# A nanobody against an RND transporter, swap by swap

The starting design was a nanobody (VHH) that sat with its CDR3 along the strands of an RND transporter sequence from Pseudomonadota, and its CDR2 against a neighboring loop.

Target: MKKLIPLLAALALATPLYAQPVTPPAVQSSAMSEGVVRKIDVANGKITLRHGPLVNLDMPPMTMVFRVQPPALLSGIKVGDKVKFHVEQIDGTYTVTAIQAAP

Starting binder: EVQVVESGGGLVQPGGSLRLSCAASGFTGSTSDINRGWYRQAPGNQHERVAIITSEDYTYYPDSVKGRFTISRDNAKNTGYLQMNSLKSEDTAVYYCAALQVRVDAKLYWGQGTQVTVSS

Co-folded model of the target and the binder:
């Protein structure tokens, strides 16, 4: 299966096998994305957001679930809130690593 | 375990067409709650996203393929498709199908890739 590992794949990877030396895609991670909270699953550390573009991941607007790390970031966030947040892909899983309510 | 497998690649002349298929299996939720995408990688290049269809039926294409490529899906067959028309030599790449269960987890699943070669 050697040919199947184009993990580097660019995705933005972002990520291949060896942590990406890569040419610097992730350096732009200071920008926050915007969304509206649709569901919160505190027990499993997940949040569903209807979000705008995720520029760091080249992802268009959509509604999807994210893992949250650490789960404590969900404290004070409620369904219906407008939020600013940052997402990274960690081990193939889209993960919110920063989130705050937007005024 | 979620798996996706691409098929339909091949050799085609400039101006020709191909239809790629992406068979998926192992999903635990509704097949209507899957975002599907197609990505490609030419030698020496990064992966480029060429199509996404969301679970809400919105589609997105980069300018390089807009108007020539069409993503679609058949939820009953758990299969996604990429119709590629008016192919050009710069479309030559390995094409990968990707799938995401938007209400189950946030993990992106990739296929093994299928080669598309556009050459006269």

Numbering is sequential along each chain, not by an antibody scheme. All structures and binding changes came from prediction, with nothing measured at the bench.

In CDR3, binder V102, A106 and L108 paired backbone to backbone with target V65, Y94 and G92, respectively, while binder L100 rested on target M64 and Y94. CDR2 covered target P60, P61 and M62, and framework residue R49 formed a salt bridge with target D58.

## 1. L100→M

L100→M in CDR3 was predicted to be harmless. Methionine lay against target M64 and Y94 as leucine had, and a shift in pose brought binder N35 onto target M62 and binder K107 onto target T93. Either hydrophobic side chain apparently suited this patch. With no clear gain, L100 stayed.

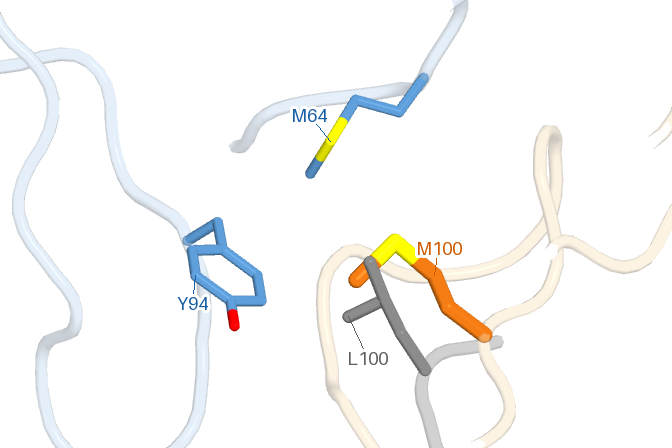
L100→M beside target M64 and Y94, with the old side chain gray, the new one orange and target residues blue. Dashes in these pictures mark polar contacts in a single prediction; the description keeps to bonds found in a majority of the models.

## 2. A106→G

With A106→G in CDR3, computed binding went up sharply. Alanine had touched target F66 and Y94; glycine gave up that packing but kept the backbone hydrogen bond to Y94. Removing the methyl group may have let the loop settle more comfortably against the strand. This became the best design so far.

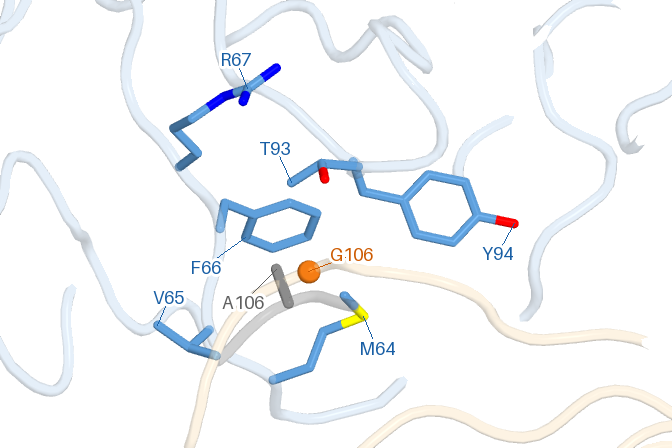
A106→G among target M64, V65, F66, R67, T93 and Y94.

## 3. R103→F

The CDR3 swap R103→F was predicted to be helpful. Arginine had only grazed target V65, whereas phenylalanine packed against target K39 and T48. A neutral ring can cover the carbon portions of these residues without putting positive charge beside the lysine, which may explain the gain. The pose also moved, adding contacts from binder N35 to target M62 and T63. F103 was carried forward.

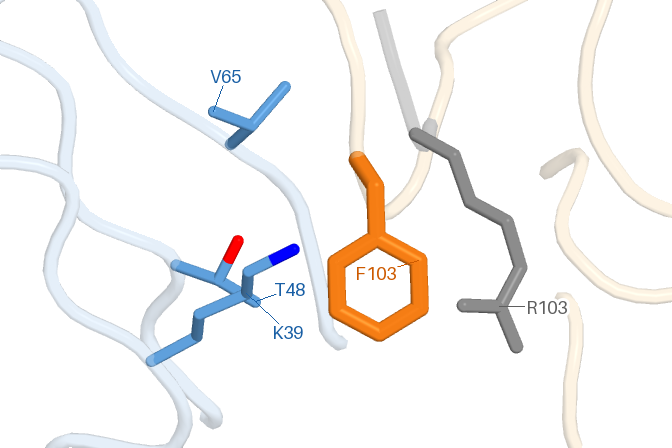
R103→F with target K39, T48 and V65.

## 4. N35→M

Computed binding held about level with N35→M in CDR1. Methionine kept the contact with target M62 but could not make asparagine's hydrogen bond to the target T63 backbone. Elsewhere, binder V102 and L108 gained packing while I52 and L100 lost some. The changes seemingly balanced out, and the swap was not adopted here.

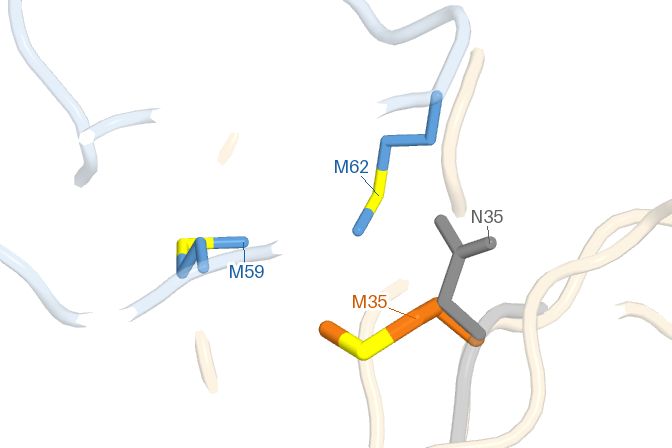
N35→M near target M59 and M62, with the old binder laid onto the new pose.

## 5. D105→L

D105→L in CDR3 was predicted to be very harmful. Aspartate had only brushed target K46 and V65, while leucine packed against target K46, R67 and T93. However, the pose shifted, and binder Q101 and V102 lost backbone hydrogen bonds. A negative charge near the target's lysine and arginine was plausibly worth more than the added packing, so D105 stayed.

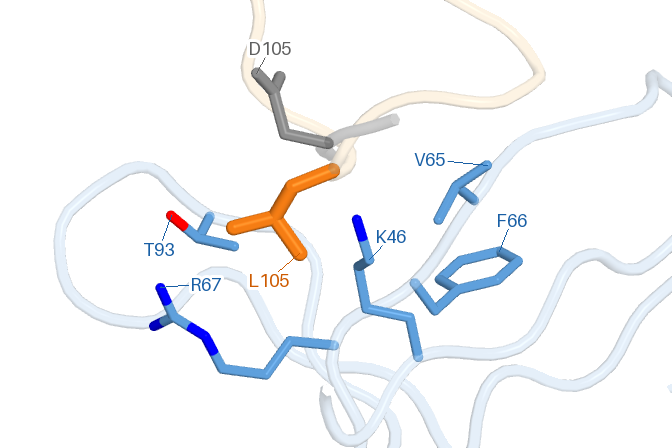
D105→L near target K46, R67 and T93, with the old binder overlaid on the new pose.

## 6. N35→M/Y60→E/Q101→N

Computed binding went up with N35→M/Y60→E/Q101→N, one swap in each CDR. Binder M35 now reached both target M59 and M62. Binder E60 still touched target P60, but lost tyrosine's contacts with target P61 and sat near the like charge of target D58. Binder N101 lacked the backbone bond that Q101 had made to target V65.

In the shifted pose, binder Y58, V102 and F103 gained packing on target P60, M64 and T63, respectively, which may have outweighed those losses. No single swap can take the credit, and N35→M alone had been neutral. All three entered the best design so far.

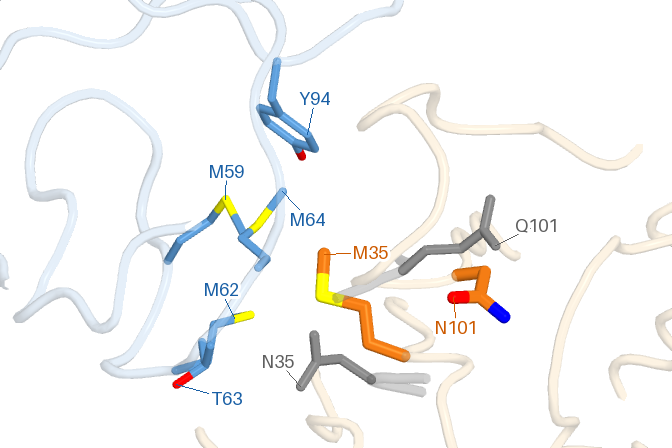
N35→M and Q101→N with target M59, M62, T63, M64 and Y94.

## 7. E60→Y/F103→W/G106→S

E60→Y/F103→W/G106→S sent computed binding steeply down. In CDR2, tyrosine regained packing on target P61. In CDR3, tryptophan touched target T48 and T63 as phenylalanine had, and serine added hydrogen bonds to the backbone of target R67 and Y94. Meanwhile, binder E56 lost its salt bridge to target R50, and binder Y58 left target P60.

A side chain at 106 may have displaced the binder, consistent with glycine beating alanine, but this variant did not isolate it. None of the swaps was kept.

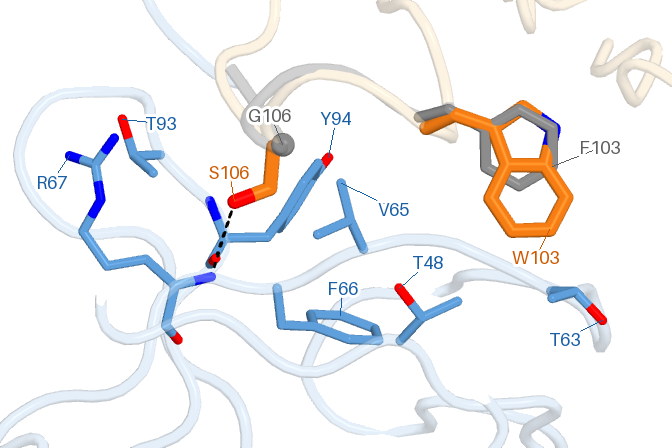
G106→S and F103→W near target T48, T63, R67 and Y94, with the old binder laid onto the new pose.

## 8. Y58→E/V102→Y/G106→T

Together, Y58→E/V102→Y/G106→T were predicted to be strongly harmful. Glutamate in CDR2 lost the ring's contact with target P60. Binder Y102 kept the backbone bond to target V65 but not valine's packing on target M64, while binder T106 pressed against target V65 and F66. Lost hydrophobic contacts, crowding at 106, or both could have been responsible. The variant was set aside.

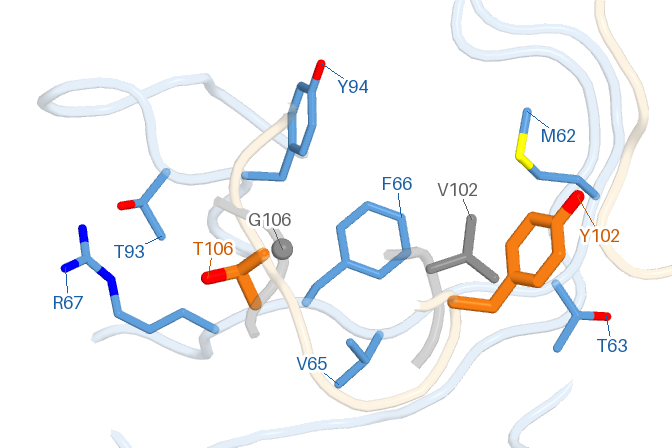
G106→T and V102→Y with target residues including V65, F66 and Y94.

## 9. D105→G

Computed binding went down with D105→G. Both residues made only glancing contact with target K46, V65, R67 and T93, but neighboring binder V104 lost its backbone hydrogen bond to target K46. Glycine adds no bulk, so the likelier causes were the missing charge or a looser loop. Aspartate was retained.

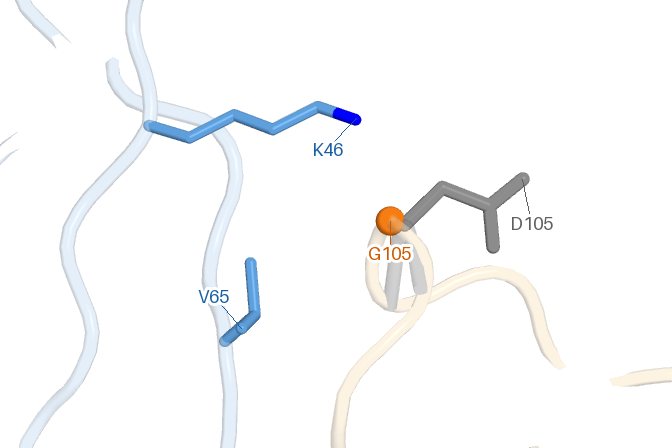
D105→G beside target K46 and V65, with the old binder superposed on the new pose.

## 10. V102→A/D105→T/L108→F

The CDR3 combination V102→A/D105→T/L108→F was predicted to be very harmful. Alanine no longer reached target M64, and threonine removed the charge at 105 and merely skimmed target V65. Phenylalanine preserved leucine's contacts with target G92 and Y94, although binder L100 came off that tyrosine. Thinner hydrophobic coverage and the lost charge were both plausible causes, and the best design so far stood.

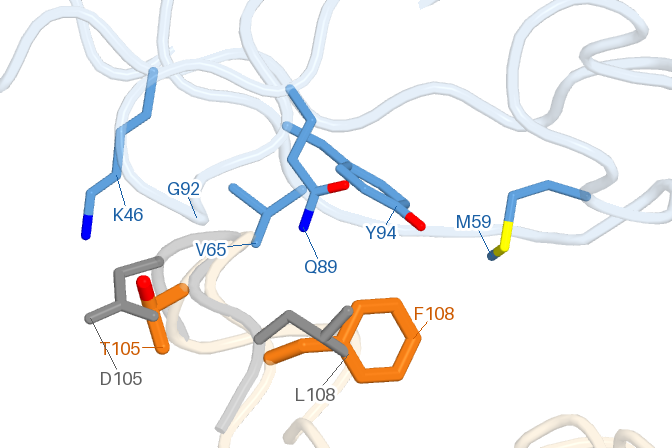
L108→F and D105→T with target residues including K46, V65, G92 and Y94.

## 11. L100→R

L100→R drove computed binding far down. Arginine touched target M64 as well as Y94, but the pose moved, and target Y94 lost both its backbone bond with binder G106 and its packing with binder L108. Since methionine had been tolerated in the starting design, the trouble was probably a long, charged side chain on a hydrophobic patch. Leucine stayed.

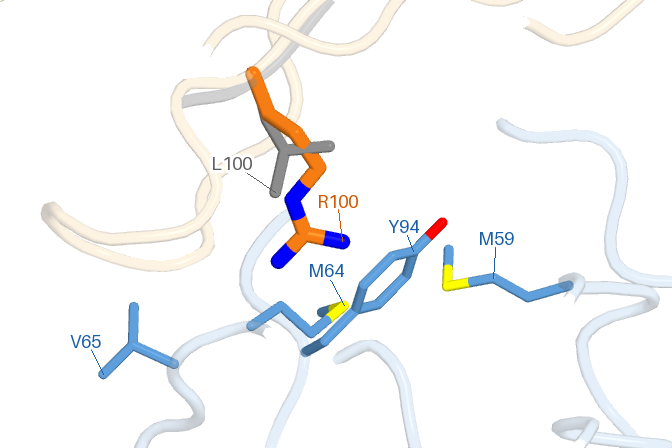
L100→R near target M59, M64, V65 and Y94, with the old binder laid onto the new pose.

## 12. D105→K

Reversing a CDR3 charge with D105→K was predicted to be severely harmful. The variant could not be placed reliably on the target, so there were no new contacts to interpret. Repulsion from target K46 and R67 was a reasonable guess, given where aspartate had sat. The swap was dropped.

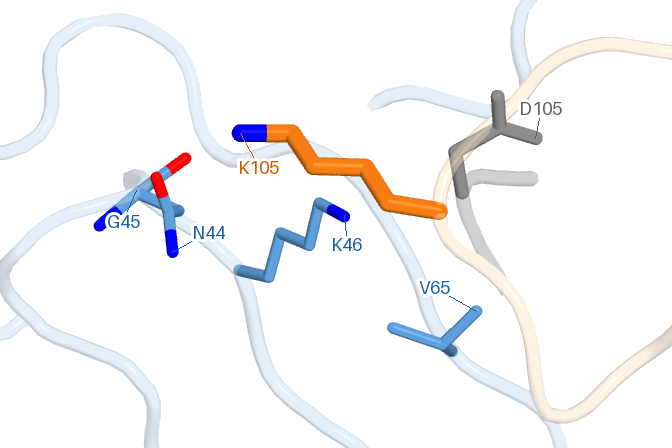
D105→K near target N44, G45, K46 and V65, with the variant laid onto the earlier design's pose.

## 13. E56→I

E56→I in CDR2 left computed binding essentially unchanged. Glutamate's salt bridge with target R50 disappeared, and isoleucine found no lasting contact in its place. That bridge apparently contributed little, as often happens when water competes for both charges. E56 remained in the best design so far.

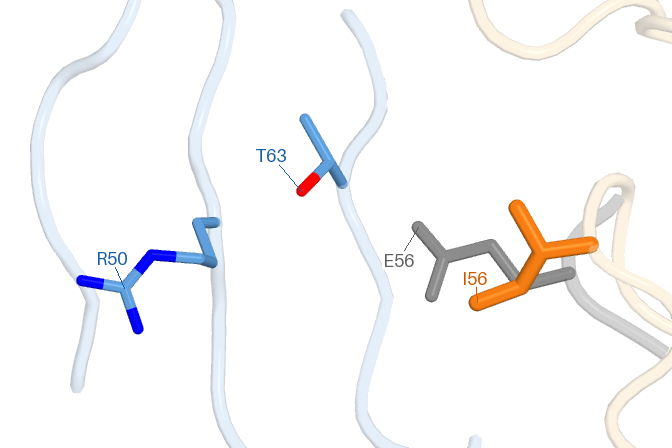
E56→I with target R50 and T63.

## 14. K107→N

K107→N in CDR3 was predicted to be harmful. Lysine had lightly touched target G92 and T93, and asparagine made a hydrogen bond to T93. The salt bridge from binder E56 to target R50 was lost, but removing it had been harmless in the previous variant, so the contacts did not explain the drop. Lysine was kept.

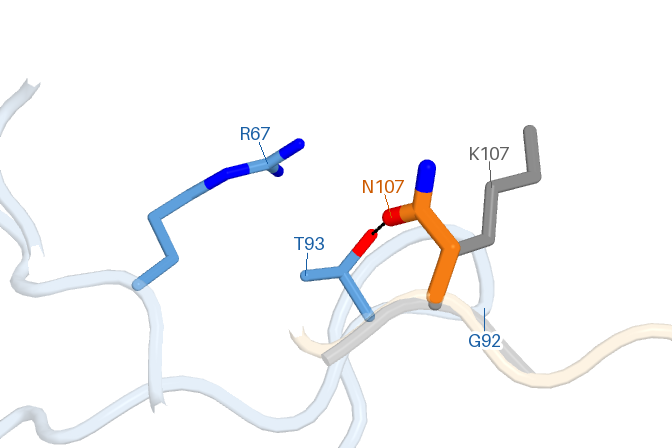
K107→N beside target R67, G92 and T93.

## 15. I52→M/E56→W/D105→Q

Computed binding went down heavily with I52→M/E56→W/D105→Q. In CDR2, methionine kept the packing on target P60, while tryptophan lost the bridge to target R50 and found no stable partner. Binder Q105 hardly engaged the target, and binder M35 slipped off target M59. Earlier single swaps made the lost aspartate a likely contributor, though not a proven one. Nothing was carried forward.

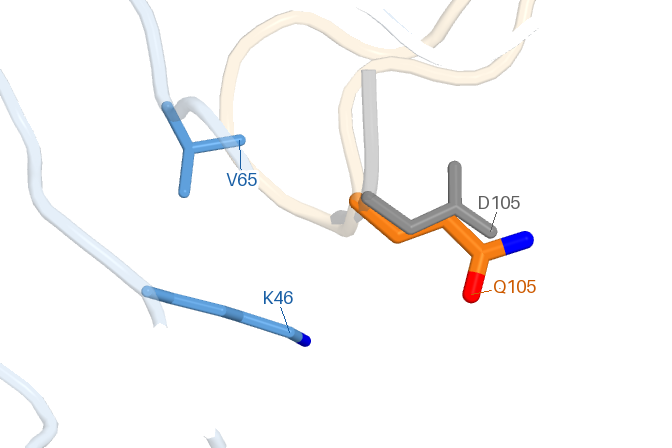
D105→Q near target K46 and V65, with the old binder overlaid on the new pose.

## 16. M35→H/I52→V/D105→V

The variant M35→H/I52→V/D105→V was predicted to be highly harmful. Histidine in CDR1 kept target M62 but traded target M59 for P60, which binder V52 also touched. Binder V105 packed against target R67, and binder F103 lost target T63. Again, added packing at 105 seemed a poor substitute for charge, although the other swaps may have shared the blame. The variant was not kept.

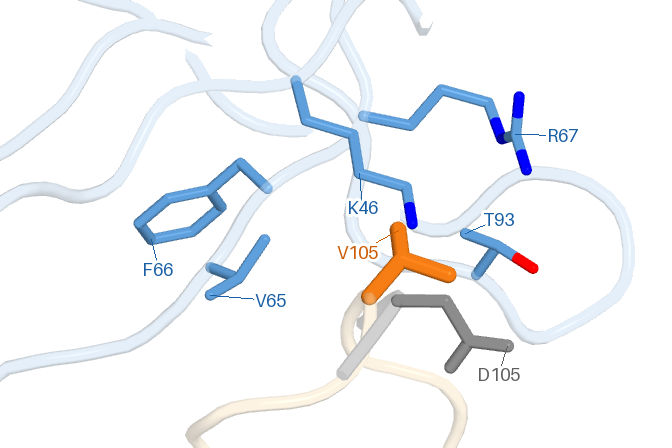
D105→V among target K46, V65, F66, R67 and T93.

## What this target wants from a binder

The best design overall was variant 6, carrying N35→M/Y60→E/Q101→N/R103→F/A106→G relative to the start. Its computed binding was far higher than the starting design's, and its interface was predicted with confidence.

Final binder: EVQVVESGGGLVQPGGSLRLSCAASGFTGSTSDIMRGWYRQAPGNQHERVAIITSEDYTEYPDSVKGRFTISRDNAKNTGYLQMNSLKSEDTAVYYCAALNVFVDGKLYWGQGTQVTVSS

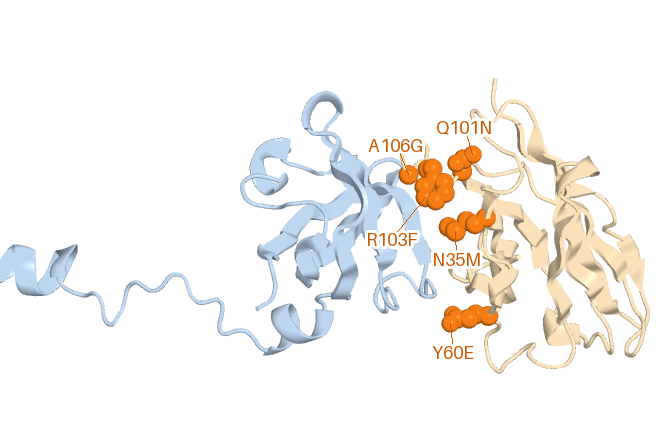
The whole final complex, with the target pale blue, the binder pale orange and side chains that differ from the start as orange spheres.

The predictions favored a CDR3 whose backbone at 102, 106 and 108 paired with target V65, Y94 and G92. They preferred glycine at binder 106 and phenylalanine at 103, with hydrophobic L100, V102 and L108 covering target M64 and Y94. Aspartate at binder 105 beat every replacement despite scant contact, probably because target K46 and R67 lay nearby, and lysine beat asparagine at binder 107.

Alongside CDR3, binder M35, I52, T54 and Y58 packed on the target's hydrophobic stretch from M59 to M62, and binder R49 paired with target D58, though their individual worth was not established. The salt bridge from binder E56 appeared dispensable.

The predictions argued against removing or reversing the charge at binder 105, putting arginine at 100, or restoring a side chain at 106. Replacing V102 also looked risky, though it was only tried in combinations. Extra contact at a swapped residue was a poor guide by itself: suitable charge and room for the CDR3 backbone seemed to matter more.